The surface this antibody Fv covers on large ribosomal subunit protein bL25 is mostly β-strand, with contributions from helices and loops, and it mixes hydrophobic side chains with charges of both signs. All structures and binding effects described here are computed predictions, not experimental results.

Target: MKFNAVVRTDLGKGASRRLRLTEKFPAIIYGGEAAPVAIELLHSDVINQMDKPEFYEGIILVIDGQEVAVKPQDIQRHVFKPKVEHMDFKRV

Starting design: VH: QVQLVQSGAEVKKPGASVKVSCKASGYNFLLNYIHWVRQAPGQGLEWMGRILPIEGITKYAPRLQDRVTMTRDTSTSTVYMELSSLRSEDTAVYYCARGLDPSGNYDYWGQGTTVTVSS VL: DVVMTQSPLSLPVTLGQPASISCKSSQSLSGLLANNSLNWFQQRPGQSPRRLIYEVSNRASGVPDRFSGSGSGTDFTLKISRVEAEDVGVYYCMQGSYYPYTFGQGTRLEIK

Computed backbone of the complex, before any changes:
């Protein structure tokens, strides 16, 4: 299971709110020896895969043509809408 | 060098609020969780909650969620923990800690802030 | 809440002898989403806690190799192969697999 992801360049105050208005959501990659990376994902790519057990067993993020194996660690959801607000990924 | 420097000791009366600061330096403040853990005198450790500074997103221990608020100021690389409606049971040393992940891999700890709640 | 139970709560040890601390969780930390987040911390008298072991068995940077962690599922162990005077303090296990995150009660290590 693979998803395209883009490294975030806008990390300023309100950036995450602006991002969600464009049908994307913020995420963070951490773990292993590399530094944490702030990324964004397209909500429509991810939302329909999140009810599948395979999603939680491990996924591949494709970032600038490179594959990063990760596992979802935490999901923050919108209170009232079926939307992802933020996601944590740990490198495997 | 990573450093977490906390605000000084506080003495409060029951029913008041306290706001403890934790200033981070030596790493990218935005990209690591900061957790708060407290320790009552002669007692063990209790997880209070966490904040991810880039997002300002928080998660609180359920038994404290009605009284605790965690915020950050990205311009000063500082997180804050505010505990309201203080009780004598809230007397403790309050620690901030950098988490390498949200689940408590705490590689650096602040020096602790003693909060005393007495009538 | 996941209950973390340490034993013993008090551990007098002769200098140079081994020490072993047990930590048991009320739920398995190795489930599908459980991520094996079992950590060990040391708190020397009058100091902040210090990370010893993360993810069950990984020794933190700067921690002597006489410290080791092991275990799986619900049963975890911290071992000190040869206790030194500087090892005096309280040892805590902590799980970060299930919200809210919880600590064991602590094990006080003393030199007898």

The prefixes H: and L: mark the antibody's heavy and light chains, and unprefixed residues belong to the target. Numbering runs sequentially along each chain rather than following an antibody scheme. Each candidate is built on the current lead and compared with it, beginning with the starting design.

## Candidate 1: H:E55R, L:N35Y, L:Y98Q

With H:E55R, L:N35Y and L:Y98Q, predicted affinity is far lower. In the starting design, H:Glu55 of CDR-H2 forms salt bridges with Arg8 and Arg20 and a hydrogen bond to Ser16. L:Asn35 hydrogen-bonds to Gln73, while L:Tyr98 has no consistent partner.

The candidate cannot be placed reliably on the target, so its contacts are unknown. An arginine facing two arginines suggests repulsion, though the light-chain substitutions may contribute.

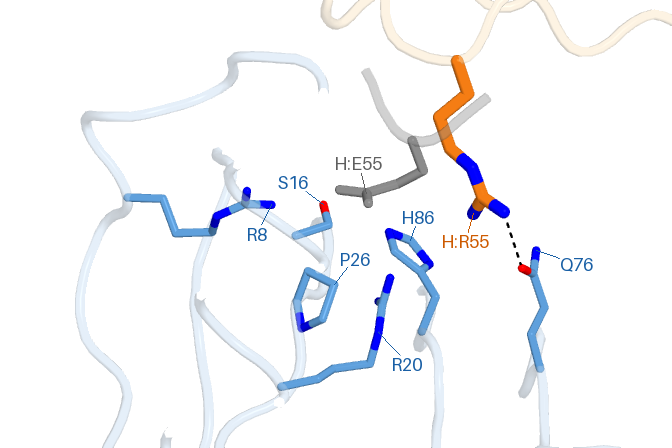
H:E55R near Arg8, Ser16 and Arg20, with the old side chain gray, the new one orange and target residues blue. Here and below, any dashes link polar atoms that lie close in one sampled model; some don't hold up in repeat predictions, and the text doesn't count them.

## Candidate 2: H:Y33L

H:Y33L leaves computed binding about the same. In CDR-H1, H:Tyr33 rests against Asp88 and hydrogen-bonds to it. Leucine lacks the hydroxyl and leans on Tyr30 instead, perhaps an even trade. The starting design remains the current lead.

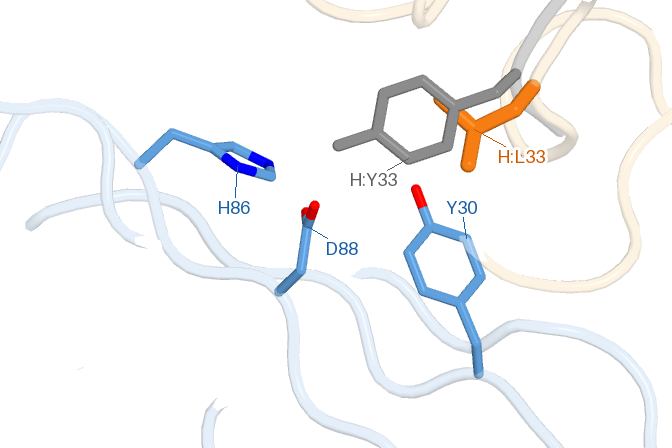
H:Y33L with Tyr30, His86 and Asp88.

## Candidate 3: H:N32R

H:N32R ranks better and becomes the current lead. H:Asn32 in CDR-H1 only grazes Pro36, whereas the longer arginine lies against it, so any benefit may come from reach more than charge. Elsewhere, H:Pro102 gains contact with Asp74, and H:Leu52 loses Ile28.

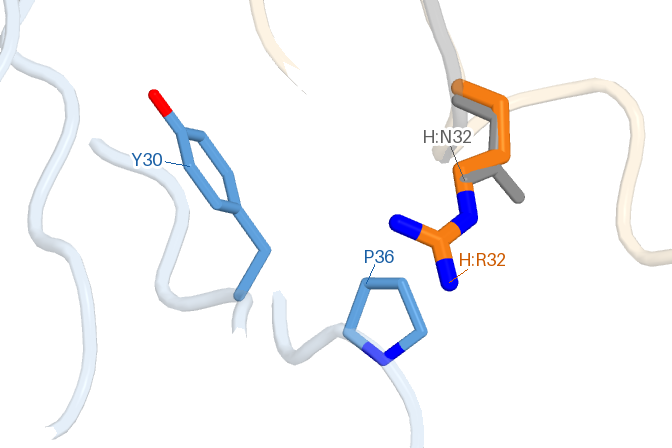
H:N32R beside Tyr30 and Pro36.

## Candidate 4: H:G56D, H:P102L, L:Y99T

When H:G56D, H:P102L and L:Y99T are combined, computed binding goes up sharply, and all three are carried forward. In CDR-H3, H:Pro102 touches Tyr30, Asp74 and Asp88, while leucine keeps only Asp74. The other two positions, in CDR-H2 and CDR-L3, make no lasting contact before or after.

H:Leu52 regains Ile28, but H:Arg50 loses its salt bridge to Asp74. Replacing a rigid proline might let the loop settle differently, but the contacts do not explain so large a gain.

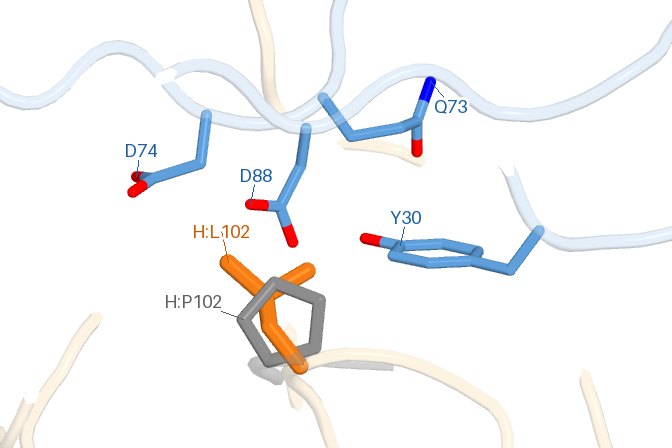
H:P102L among Tyr30, Gln73, Asp74 and Asp88.

## Candidate 5: H:R32N, H:D56G, H:I57L

H:R32N, H:D56G and H:I57L together make little difference to predicted affinity and are not kept. The Pro36 contact fades, H:Gly56 is as uninvolved as the aspartate, and H:Leu57 meets His86 just as isoleucine does. Unless opposing effects cancel, neither H:Arg32 nor H:Asp56 seems essential to the current lead.

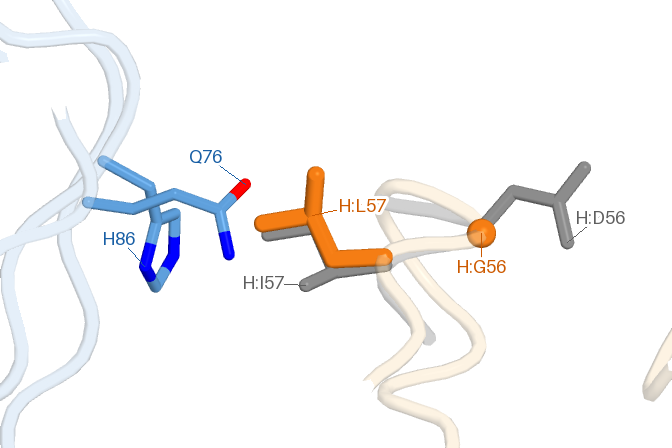
H:I57L and H:D56G with Gln76 and His86.

## Candidate 6: H:L30T

The substitution H:L30T is expected to hurt. H:Leu30 in CDR-H1 sits against Leu11 on a target loop, and threonine finds no stable contact. It is probably too short and polar to replace that hydrophobic pairing.

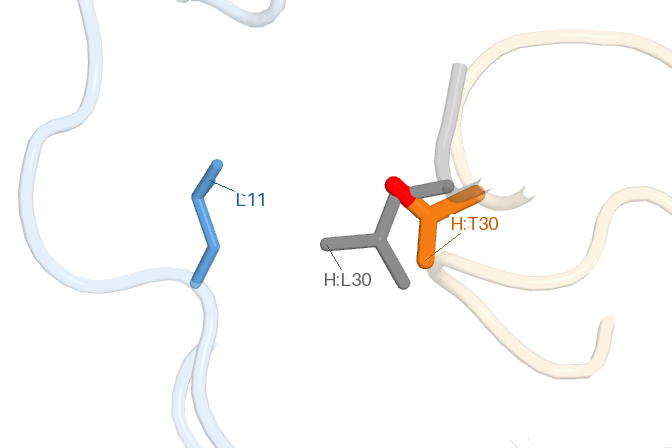
H:L30T next to Leu11.

## Candidate 7: H:R32N, H:L102P, L:T99Y

The candidate carrying the reversions H:R32N, H:L102P and L:T99Y ranks far worse. H:Asn32 merely brushes Pro36, H:Pro102 contacts Tyr30 where leucine meets Asp74, and L:Tyr99 stays unengaged. H:Arg50 recovers its salt bridge with Asp74, while H:Leu52 lets go of Ile28.

Since candidate 5 tolerates H:R32N, the likelier cause is losing H:Leu102, L:Thr99 or both. Only the leucine touches the target consistently, but no candidate separates the two.

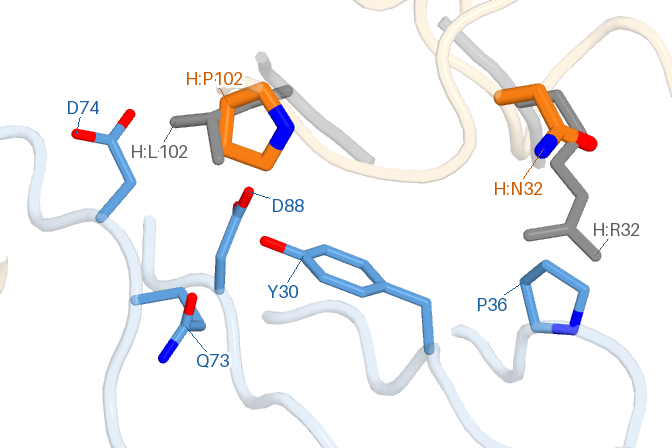
H:L102P and H:R32N with Tyr30, Pro36 and Asp74.

## Candidate 8: H:Y33R, L:L32F, L:E55Y

After H:Y33R, L:L32F and L:E55Y, computed binding goes down steeply. H:Arg33 turns the hydrogen bond with Asp88 into a salt bridge. In CDR-L2 the trade runs the other way, as the salt bridge from L:Glu55 to Lys90 gives way to a tyrosine's hydrogen bond and packing.

L:Phe32 keeps the leucine's contact with Tyr56, but neighboring L:Leu33 loses Tyr56, Pro72 and Gln73. A bulkier ring may displace CDR-L1, although the loss cannot be assigned to one substitution.

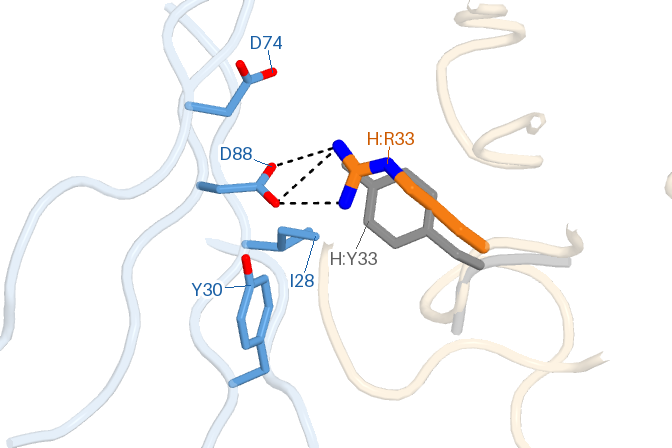
H:Y33R with Ile28, Tyr30, Asp74 and Asp88.

## Candidate 9: H:Y33P, H:L52I, H:E55F

H:Y33P, H:L52I and H:E55F give a far lower predicted affinity. In the current lead, H:Tyr33 bonds to Asp88, H:Leu52 covers Ile28, and H:Glu55 engages Arg8 and Ser16. No dependable binding geometry emerges for the candidate. Proline and phenylalanine cannot supply those polar interactions, and proline may also distort the backbone.

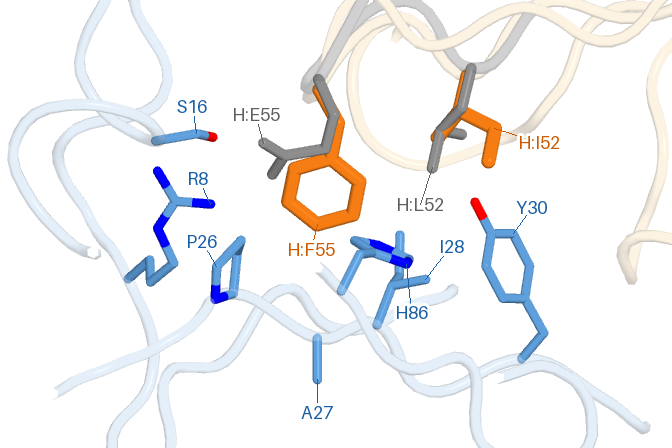
H:E55F and H:L52I with Arg8, Ser16 and Ile28.

## Candidate 10: H:E55F

On its own, H:E55F ranks worse. The ring lies against Arg8, Pro26, Ala27 and His86, but the salt bridge to Arg8 and the hydrogen bond to Ser16 disappear, and H:Leu31 loses Ile28. Added packing apparently cannot repay those losses. The drop is smaller than in candidate 9, suggesting that the other substitutions there add a cost.

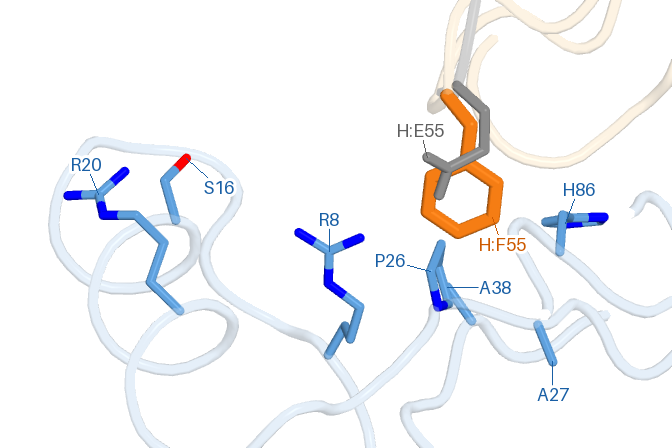
H:E55F among Arg8, Ser16, Pro26, Ala27 and His86.

## Candidate 11: L:G96R

L:G96R is expected to hurt considerably. L:Gly96 in CDR-L3 has no regular target contact, and arginine only skims Tyr30. H:Leu30 loses Leu11 and H:Leu102 loses Asp74, even as H:Arg50 pairs with Asp74 and H:Thr58 gains a backbone hydrogen bond to Gln76. Such scattered changes suggest that making room for the large side chain shifts the whole interface.

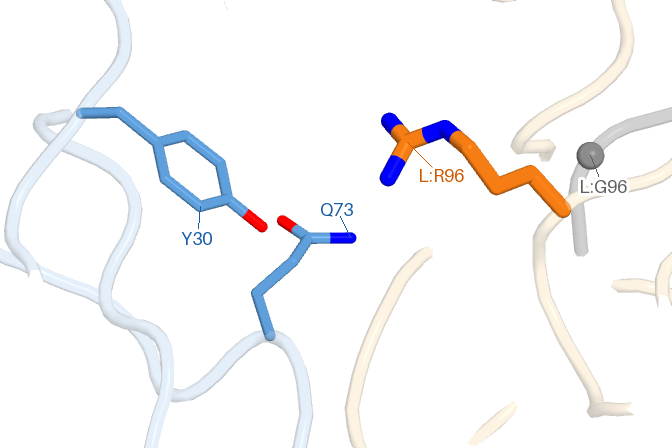
L:G96R with Tyr30 and Gln73.

## Candidate 12: H:E55Q

With H:E55Q, computed binding goes down a long way. Glutamine keeps the contact with His86 but loses Arg8, Ser16 and Pro26. Because it is nearly the same shape as glutamate but neutral, this is the clearest sign that negative charge matters here.

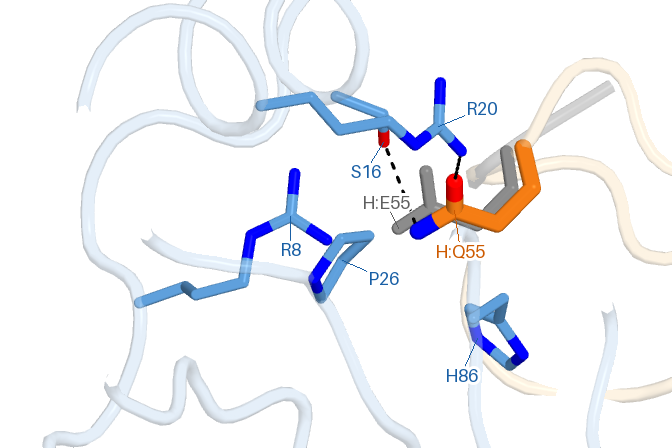
H:E55Q with Arg8, Ser16, Pro26 and His86.

## Candidate 13: H:L30Y, H:R32Q, H:L100F

The combination of H:L30Y, H:R32Q and H:L100F ranks much worse. H:Tyr30 retains only a faint touch on Leu11, H:Gln32 preserves the Pro36 contact, and H:Phe100 in CDR-H3 presses on Gly31 where leucine grazes the target's Tyr30.

H:Asp101 also gains a salt bridge to Lys90, and H:Leu102 reaches Gln73. The aromatic rings may fit poorly, but the contacts leave the size of the drop unexplained.

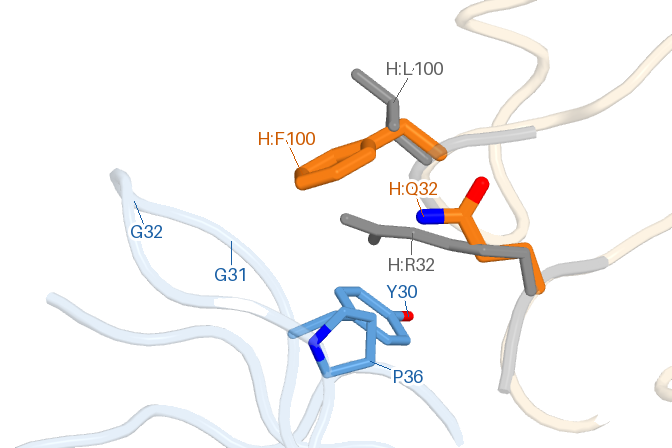
H:L100F and H:R32Q with the target's Tyr30, Gly31 and Pro36.

## Candidate 14: H:R32N, H:I34T, H:I54A

H:R32N, H:I34T and H:I54A leave predicted affinity roughly level, so the current lead stands. The Pro36 contact weakens, and H:Thr34, like the isoleucine, has no steady partner. H:Ala54 gives up isoleucine's packing against Leu11 and makes a backbone-to-backbone hydrogen bond with Gly12.

H:Leu30 also leaves Leu11, while salt bridges form from H:Asp56 to Lys13 and from H:Asp101 to Lys90. These polar gains may offset the lost hydrophobic contacts.

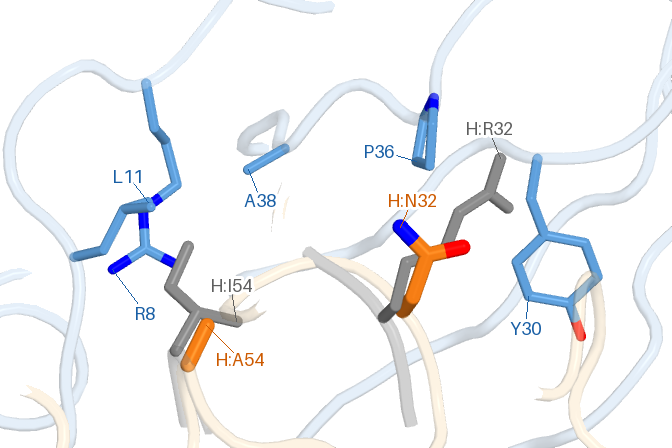
H:I54A and H:R32N with Arg8, Leu11 and Pro36.

## Candidate 15: H:E55T

H:E55T lowers predicted affinity. Threonine only brushes Arg8, Ser16, Pro26 and His86, all of which glutamate engages, and H:Leu52 slips off Ile28. A short, neutral side chain seems to lack both the reach and the charge for this site.

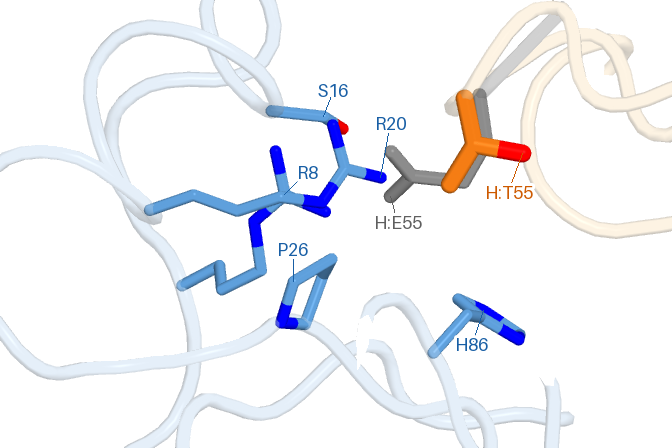
H:E55T with Arg8, Ser16, Pro26 and His86.

## The best design

Candidate 4 is the overall best and ranks far better than the starting design. It carries H:N32R, H:G56D, H:P102L and L:Y99T, and its interface is predicted with confidence.

Final design: VH: QVQLVQSGAEVKKPGASVKVSCKASGYNFLLRYIHWVRQAPGQGLEWMGRILPIEDITKYAPRLQDRVTMTRDTSTSTVYMELSSLRSEDTAVYYCARGLDLSGNYDYWGQGTTVTVSS VL: DVVMTQSPLSLPVTLGQPASISCKSSQSLSGLLANNSLNWFQQRPGQSPRRLIYEVSNRASGVPDRFSGSGSGTDFTLKISRVEAEDVGVYYCMQGSYTPYTFGQGTRLEIK

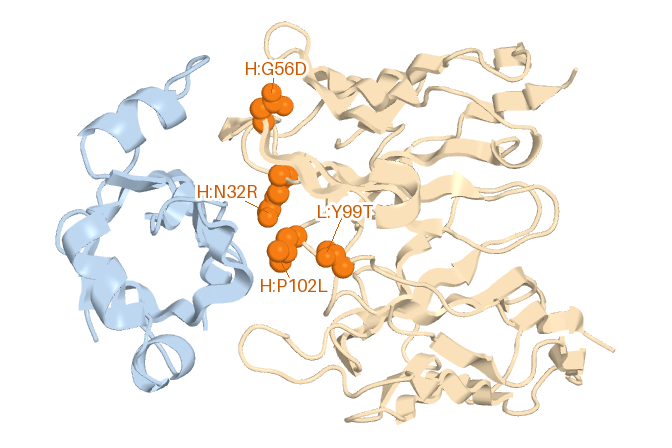
The final complex, with the target pale blue, the binder pale orange and side chains that differ from the start as orange spheres.

## What this target wants

The predictions most clearly favor keeping H:Glu55, whose negative charge reaches Arg8 and Ser16 while the side chain rests on Pro26 and His86. Phenylalanine, glutamine and threonine each rank worse there. They also favor H:Leu102 together with L:Thr99, though the share of each is unresolved. H:Arg32 is expected to help in the starting design but seems dispensable later.

The modelled interface is largely aliphatic. H:Leu30 and H:Ile54 cover Leu11, H:Leu31 and H:Leu52 meet Ile28, and L:Leu32 and L:Leu33 lie against Tyr56. Among these, only H:Leu30 is tested alone. L:Glu55 adds a salt bridge to Lys90, while H:Tyr33, which bonds to Asp88, can give way to leucine with little change.

The predictions argue against removing the charge of H:Glu55, uncovering Leu11 without compensation, or putting a large side chain such as arginine in place of L:Gly96. They also favor protecting existing packing over adding salt bridges, since several candidates gain one and still rank far worse.